# Editing a minibinder against an Ig-like domain-containing protein

The starting design is an 85-residue minibinder that lays its second strand alongside a strand of its target, an Ig-like domain-containing protein. Nothing here is measured in a lab: the structures and the effect of each edit are computed predictions.

Target: MVWVEEHTGDGGVASGGAWDKLPTILTVACEGGGDVQVTMQSQGTEVAAFSVGCPAGTAGTGSVAMEAGIVRPGSFTITVDASSQNVRWSLTVTQPE

Starting design: NNKVKKARNMSLKELKKLYESLGFKVVKQKDGYVLIFDKRKLEENEEIKPYIEDILYKADKIIKSYESEEGARYFLVELFEFIAQ

Predicted complex (target, then binder):
Amino acid sequence: MVWVEEHTGDGGVASGGAWDKLPTILTVACEGGGDVQVTMQSQGTEVAAFSVGCPAGTAGTGSVAMEAGIVRPGSFTITVDASSQNVRWSLTVTQPE
Amino acid sequence: NNKVKKARNMSLKELKKLYESLGFKVVKQKDGYVLIFDKRKLEENEEIKPYIEDILYKADKIIKSYESEEGARYFLVELFEFIAQ
């Protein structure tokens, strides 16, 4: 499980420990006016891409579920490109049994 | 390279500080260590800026879920050797 509690502006995470026998759920929440574009790379291959709207007064949330086998075993990288440097976002990656 | 030789002798705590100066946070989570990055900070270093995508790709190829301090240290040294080459 990977967790980014809060980041402002463009950023992301690199992690290891993915299993190819489990599904993968990537969830992003954000706020502050604007949007974020989220991409996930597994072993250099893009396996997810989506955007989340980030209202100014409340949090927006987006999530993608990837079936077992889509995320390769080992490492992955997630990039979050924010529409403004004032956008705040959080991120989780889980592989539920 | 003097920076690479110095990095090989750093503790994990010292490597975390080195990486934070570049724009990365090294964080231990439940399943091991992760590398959180701030793209704006990375882009402020003109020597790194044109290679950010290559650095992230290299991290993606070598990062593992290291639960041990020594394993995380080895990964950070290996990645820094790539950054500094």

Binder L35, F37 and K39 form backbone hydrogen bonds with target A14, G12 and D10, while binder V34, I36 and D38 rest against target V2, V4 and H7. In the preceding loop, binder Q29 and D31 bond to the backbone of target W3 and M1. From the fourth helix, binder D60 reaches target Q43, G44 and S75 through T77.

Each candidate is made from the working design, the best so far, and compared with it. All edits are to the binder.

## F37N and K64N

Would you call F37N with K64N a gain or a loss for binding?

Result: A predicted loss, so neither edit is kept.

Binder N37 holds the backbone pairing with target G12 but loses phenylalanine's contact with target V13. Binder position 64 only grazes the target either way. Glycines leave a flat, exposed backbone that a ring can cover, so removing the ring may be the cost, though the edits are not separated.

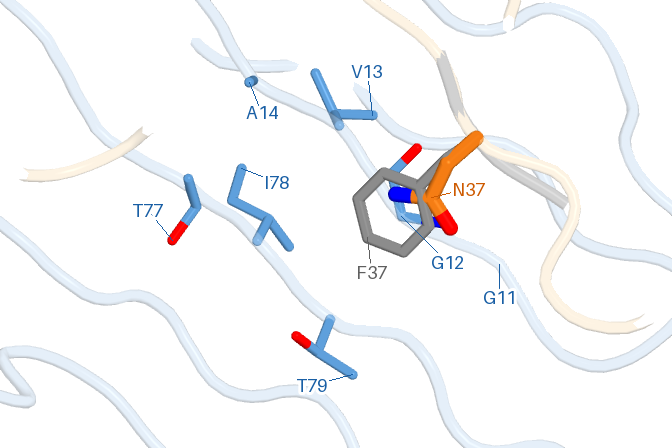
F37N, with the old side chain gray, the new one orange, and target residues including G11, G12 and V13 blue. Only one of the repeated predictions is pictured each time, with dashes for its possible hydrogen bonds; a bond that most other predictions lack is treated as absent in the text.

## F37Y and I63Y

Do F37Y and I63Y reduce the binder's affinity for the target?

Result: No, predicted affinity stays about level, and the working design stands.

Binder Y37 preserves the ring's packing and adds hydrogen bonds to target T79 and the G11 backbone. Binder loop residue 63 shifts from target A14, S15 and S75 to P73 and G74. The edits may each be neutral, or they may cancel.

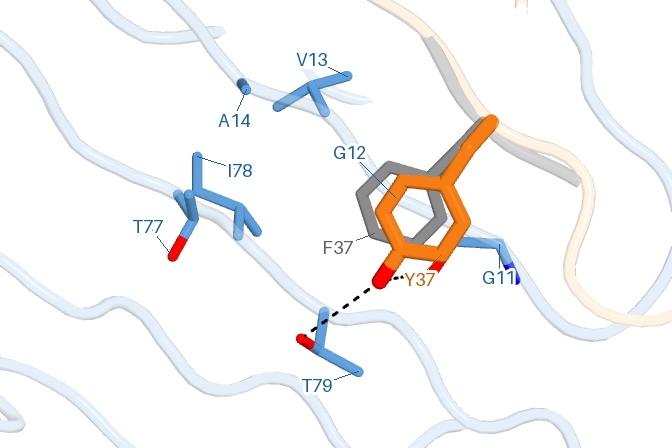
F37Y beside target G11, G12, V13 and T79.

## I36R, F37M and K39R

Should you expect I36R, F37M and K39R to boost binding?

Result: No, expect a steep decline. All three are dropped.

Binder R36 trades packing against target V4 for a bond to the target E6 backbone. Binder M37 covers target G12 but no longer G11 or V13. Binder R39 loses the backbone pairing with target D10 and the salt bridge to target D81. With so much of the pairing region disturbed, no single edit can be blamed.

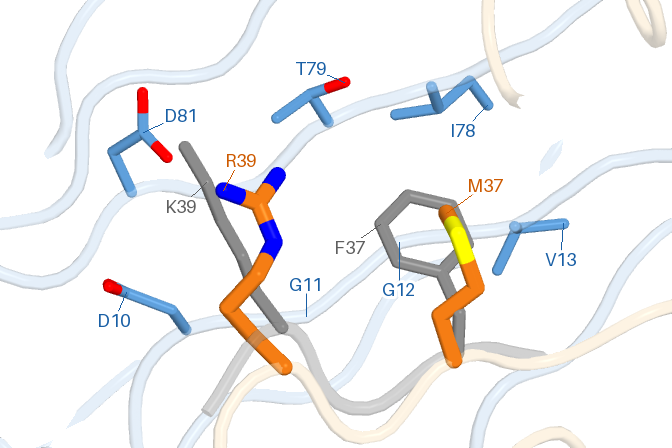
F37M and K39R near target D10, G12 and D81.

## Q29Y, V34A and S65N

In your view, are Q29Y, V34A and S65N a gain or a loss?

Result: Seemingly neither; the prediction is a wash, and none is kept.

Binder Y29 retains the bond to the target W3 backbone and also leans on target V2. The smaller binder A34 gives up valine's packing, and binder N65 has no lasting contact. The ring's added reach might offset what alanine loses.

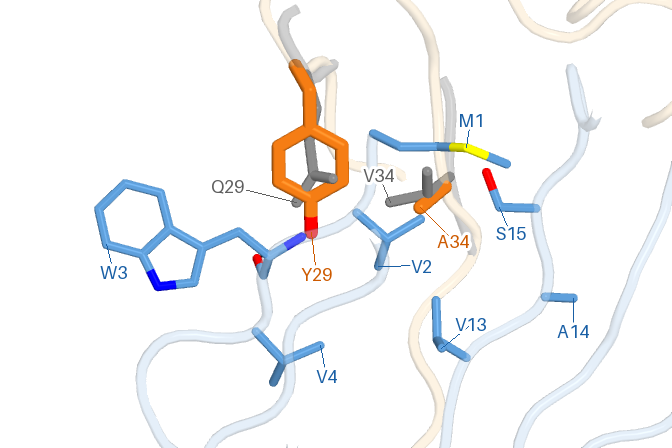
Q29Y and V34A near target V2, W3, V13 and S15.

## D60A and S65G

Do D60A and S65G reduce affinity?

Result: No, they raise predicted affinity, and both enter the working design.

Binder A60 sheds aspartate's side-chain hydrogen bonds to target Q43, G44, S75, F76 and T77, keeping only its backbone bond to target S75. Binder residue 65 loses a faint touch on target G16 and G17. Burying a carboxylate strips away its water, perhaps costing more than those bonds repay. Glycine could also relax the binder's loop, so the credit belongs to the pair.

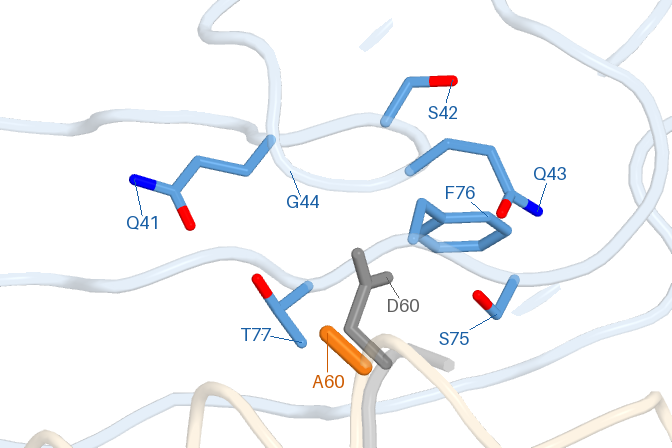
D60A facing target Q43, G44, S75 and T77.

## D31L, I36Y and D38N

Should you expect a boost from D31L, I36Y and D38N?

Result: No, a large decline is predicted, and the edits are discarded.

Beforehand, these binder positions engage target M1, V4 and H7. The candidate cannot be placed reliably on the target, so there are no new contacts to interpret. Tyrosine may be too bulky beside target V4, but that is conjecture.

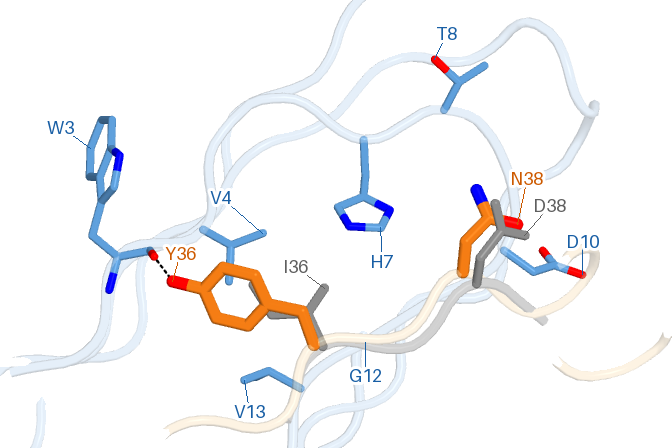
I36Y and D38N with target V4, H7 and V13.

## R40K

Is R40K a gain or a loss for binding?

Result: Neither, by the prediction, so arginine stays.

In the third helix, binder R40 rests against target Q85, whereas K40 merely brushes target D10 and Q85. The positive charge is preserved, and the lost packing seems to matter little.

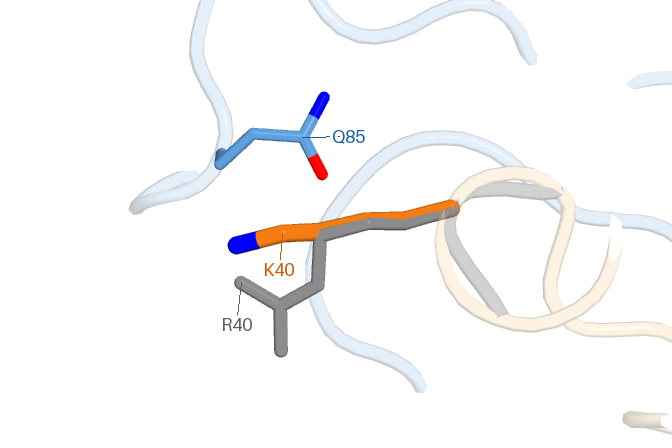
R40K beside target Q85.

## Q29K and A60S

Do Q29K and A60S lower affinity for the target?

Result: Yes, predicted affinity falls, and neither is carried forward.

Binder K29 still lies against target W3 but no longer bonds to its backbone. Binder S60 gains packing against target Q41, F76 and T77 and bonds to target Q43 and G44. Either the change at binder 29 or the return of a polar group at 60 could be responsible.

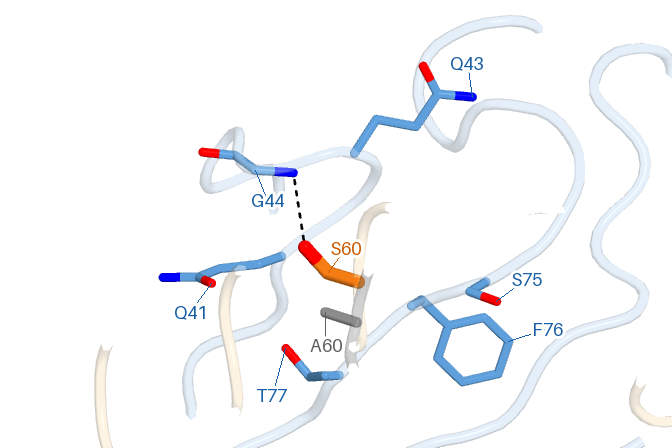
A60S among target Q41, Q43, G44 and T77.

## L35F, I36L and F37E

Are L35F, I36L and F37E likely to boost binding?

Result: No, expect a sharp drop. The working design is unchanged.

The backbone pairing survives, and binder F35 and L36 add packing against target A14 and V13, respectively. However, binder E37 loses target V13, and binder V34 loses target V13 and S15. Replacing a ring with a charge over the target's glycines is a plausible cause, though it is not isolated.

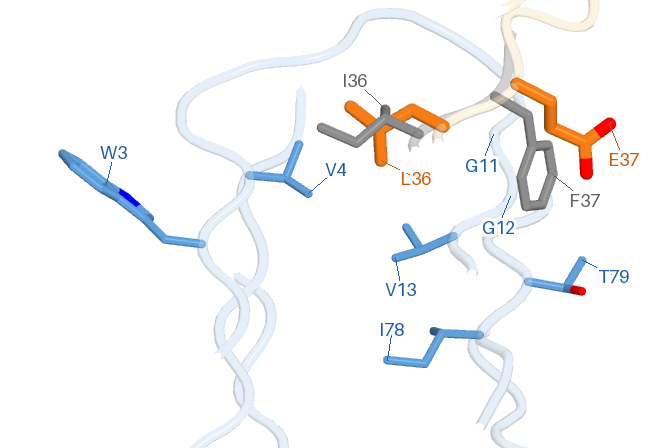
F37E and I36L against target V4, G11, G12 and V13.

## R40K and K61S

Would you judge R40K with K61S a gain or a loss?

Result: A wash in predicted binding, so neither is adopted.

This time binder K40 forms a hydrogen bond with target Q85 in place of arginine's packing. Binder residue 61 exchanges a glancing contact with target S75 for one with Q43. Both positions appear peripheral.

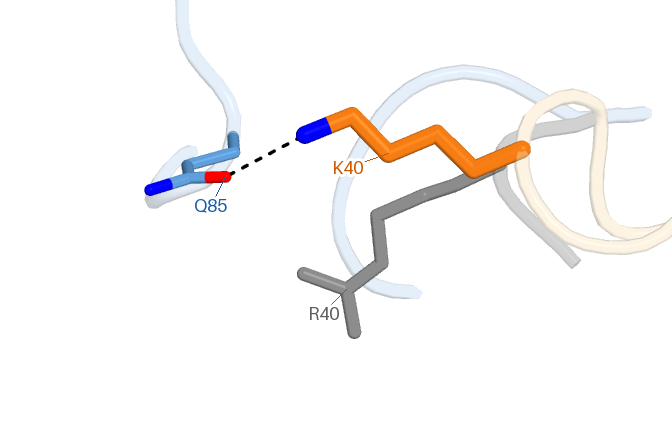
R40K next to target Q85.

## A60Y and I63W

Do A60Y and I63W reduce affinity?

Result: Yes, they greatly reduce predicted affinity, and both are dropped.

Binder Y60 spreads across target S42 through G44 and S75 through T77, bonding to the backbone of target Q43 and G44. Binder W63 meets target S15, as isoleucine does. Two large rings may crowd this side of the interface; added contacts need not mean a better fit.

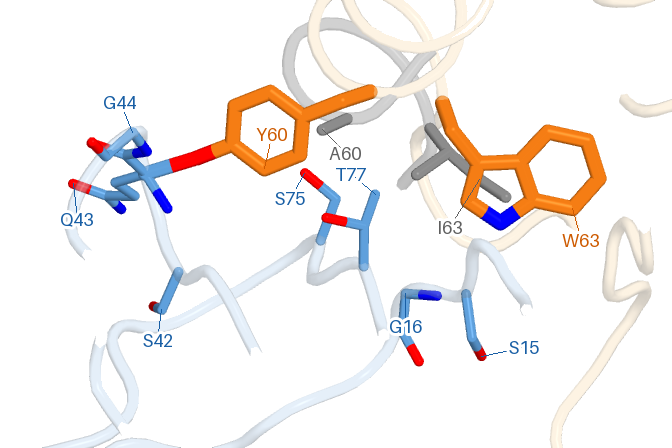
A60Y and I63W near target S15, Q43, G44 and S75.

## K3L and I63A

Should you expect K3L and I63A to strengthen binding?

Result: No, expect little change. Neither is kept.

Binder position 3, in the first helix, has no stable contact in either form. Binder A63 gives up packing against target S15, while binder K30, L35 and A60 pick up contacts with target W3, A14 and Q41. Isoleucine seems dispensable here, perhaps because its neighbours compensate.

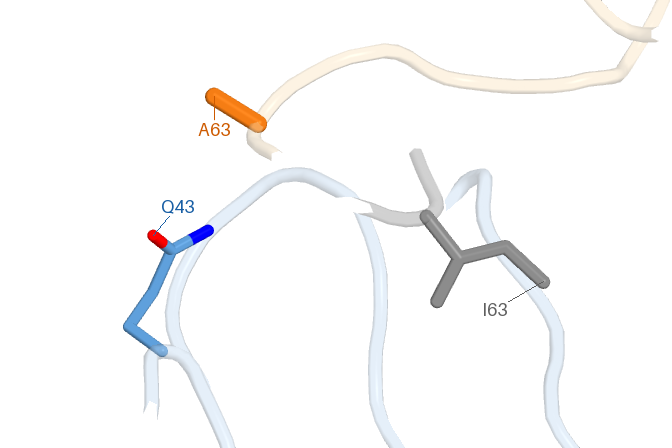
I63A near target Q43, with the old binder laid onto the new pose.

## I62L

Is I62L, in your view, a gain or a loss?

Result: A predicted gain, and L62 joins the working design.

Neither side chain at this position in the fourth helix keeps contact with the target. Nearby, though, binder K64 gains a backbone-to-backbone hydrogen bond with target G17. Leucine generally suits helices better than isoleucine does, and it may help position the following loop.

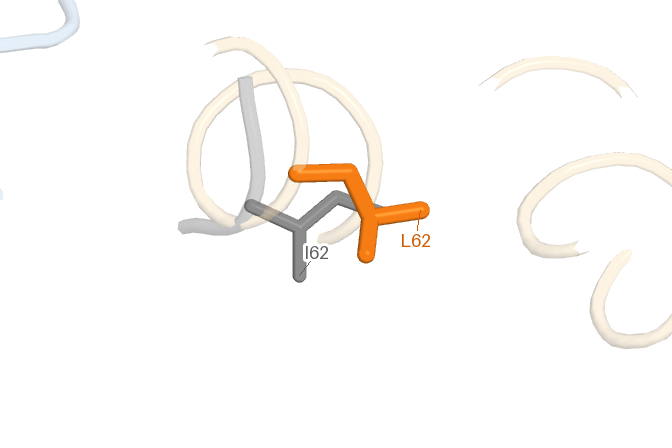
I62L, with no target residue close enough to be drawn.

## Q29R

Does Q29R reduce the binder's affinity?

Result: Yes, modelled affinity drops, so glutamine stays.

Binder R29 lies against target W3 and bonds to its backbone just as glutamine does, so the contacts do not explain the loss. Since the Q29K candidate also declines, a long, positively charged side chain may be unwelcome here.

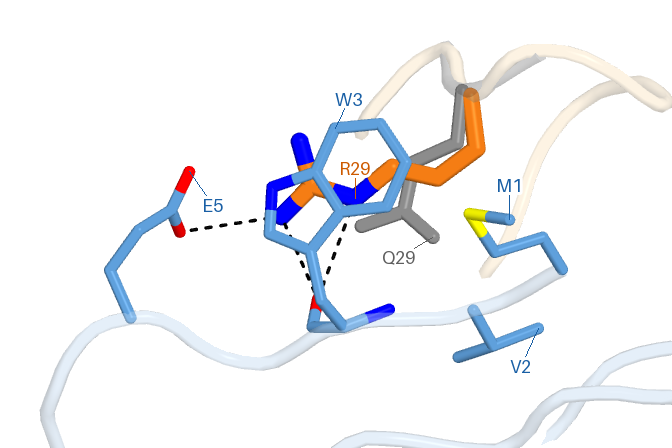
Q29R beside target M1, V2, W3 and E5.

## E70K

Should you expect E70K to boost binding?

Result: No, expect a decline. Glutamate is retained.

Binder position 70, in the fifth helix, has no persistent target contact before or after, so the interface offers no direct explanation. Reversing the charge might disturb the binder's own fold.

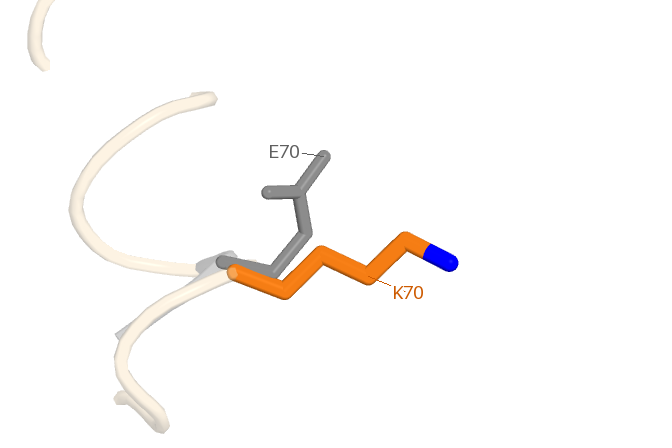
E70K, with no target residue near enough to be shown.

## I36R and K64Y

Do I36R and K64Y amount to a gain or a loss?

Result: A large predicted loss, and both are discarded.

Binder R36 touches target V4 and V13, forms a salt bridge with target E5 and bonds to the target E6 backbone. Binder Y64 loses the backbone bond to target G17. That loss may matter, but both I36R candidates fare very poorly, suggesting that charge suits this valine patch badly even with a salt bridge.

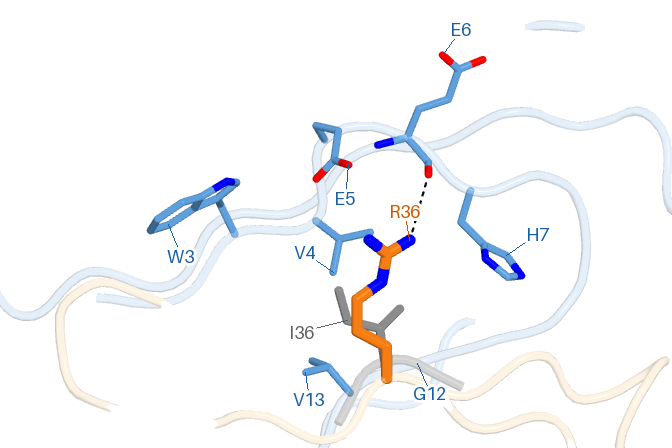
I36R among target V4, E5, E6 and V13.

## D31M, F37Y and R40K

Do D31M, F37Y and R40K reduce affinity?

Result: No, predicted affinity rises, and all three are carried forward.

Binder M31 replaces aspartate's bond to the target M1 backbone with packing against target M1, V2, G17 and A18. Binder Y37 bonds to the target G11 backbone and still covers both glycines, though not target V13. Binder K40 largely releases target Q85, and binder K64 loses its bond to target G17. Earlier candidates with F37Y or R40K come out level, which points toward the flexible, nonpolar methionine, but no candidate isolates it.

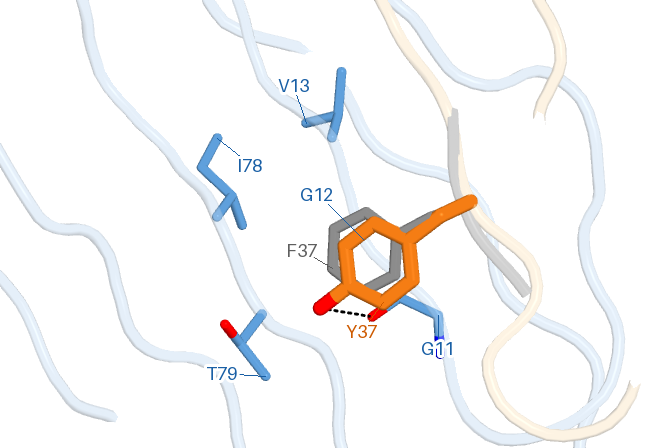
F37Y with target G11, G12, V13 and T79.

## Q29L

Is Q29L likely to boost binding?

Result: No, a decline is predicted, and the edit is dropped.

Binder L29 packs against target M1 and W3, but its side chain cannot form a hydrogen bond. Binder M31 also shifts from target M1, V2 and A18 toward W3, F76 and Q95. Glutamine's bond to the target W3 backbone may therefore help hold this loop in place.

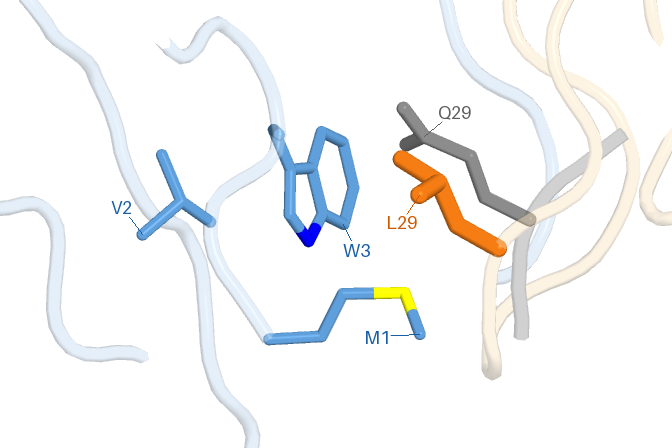
Q29L beside target M1, V2 and W3.

## V34L and Y66N

Would you call V34L with Y66N a gain or a loss?

Result: A loss in predicted binding, so neither is kept.

Binder L34 keeps target V2 but trades V13 for S15, and binder N66 loses tyrosine's packing against target G17. Binder M31 slips off target V2 and A18, although binder K64 regains its backbone bond to target G17. Poorer nonpolar packing from either edit could explain the decline.

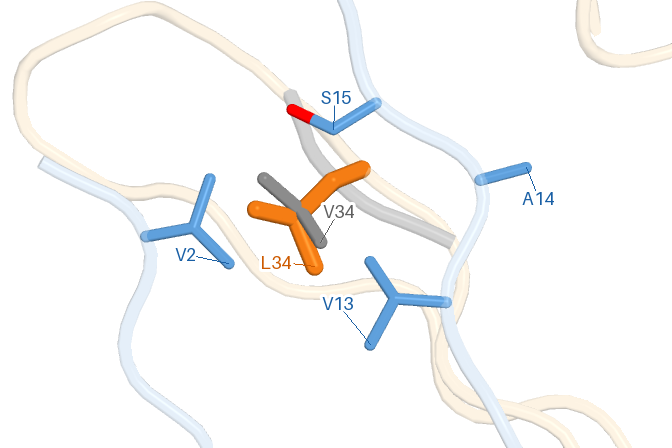
V34L near target V2, V13 and S15.

## The resulting design

The best design carries D31M, F37Y, R40K, D60A, I62L and S65G. It is predicted to bind far better than the start, with a confidently modelled interface.

Final design: NNKVKKARNMSLKELKKLYESLGFKVVKQKMGYVLIYDKKKLEENEEIKPYIEDILYKAAKLIKGYESEEGARYFLVELFEFIAQ

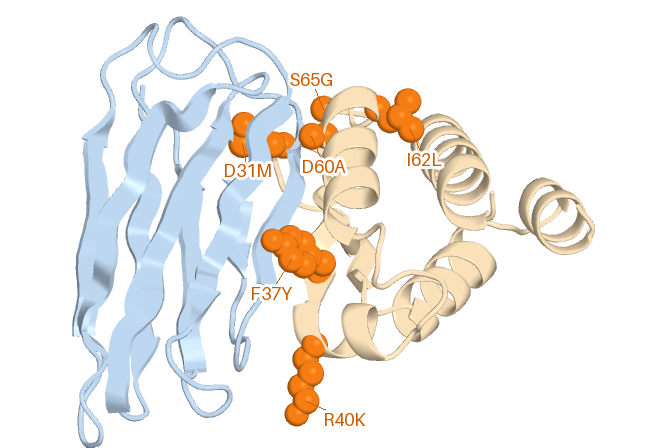
The whole final complex, with the target pale blue, the binder pale orange and the side chains that differ from the start as orange spheres.

## What this target wants from a binder

The predictions favor backbone pairing from binder L35, Y37 and K39 to target A14, G12 and D10, with binder D38 beside target H7. They favor compact nonpolar side chains at binder 34 and 36, here valine and isoleucine, against target V2, V4 and V13. At binder 37, they favor phenylalanine or tyrosine over target G11 and G12. Every candidate that replaces I36 or removes that ring declines, although each also carries other edits.

On one flank, the predictions favor an uncharged side chain at binder 29 that can bond to the target W3 backbone, and probably methionine at binder 31. On the other, they lean toward a small nonpolar residue at binder 60, near target S75, and favor leucine at binder 62, apparently for indirect support. Binder 40 accepts arginine or lysine, and binder 63 tolerates some variation.

The predictions argue against positive charge or leucine at binder 29 and against lysine at binder 70. Less certainly, they discourage charge at binder 36 or 37, and large rings at binder 60 and 63 together, even when such edits add contacts.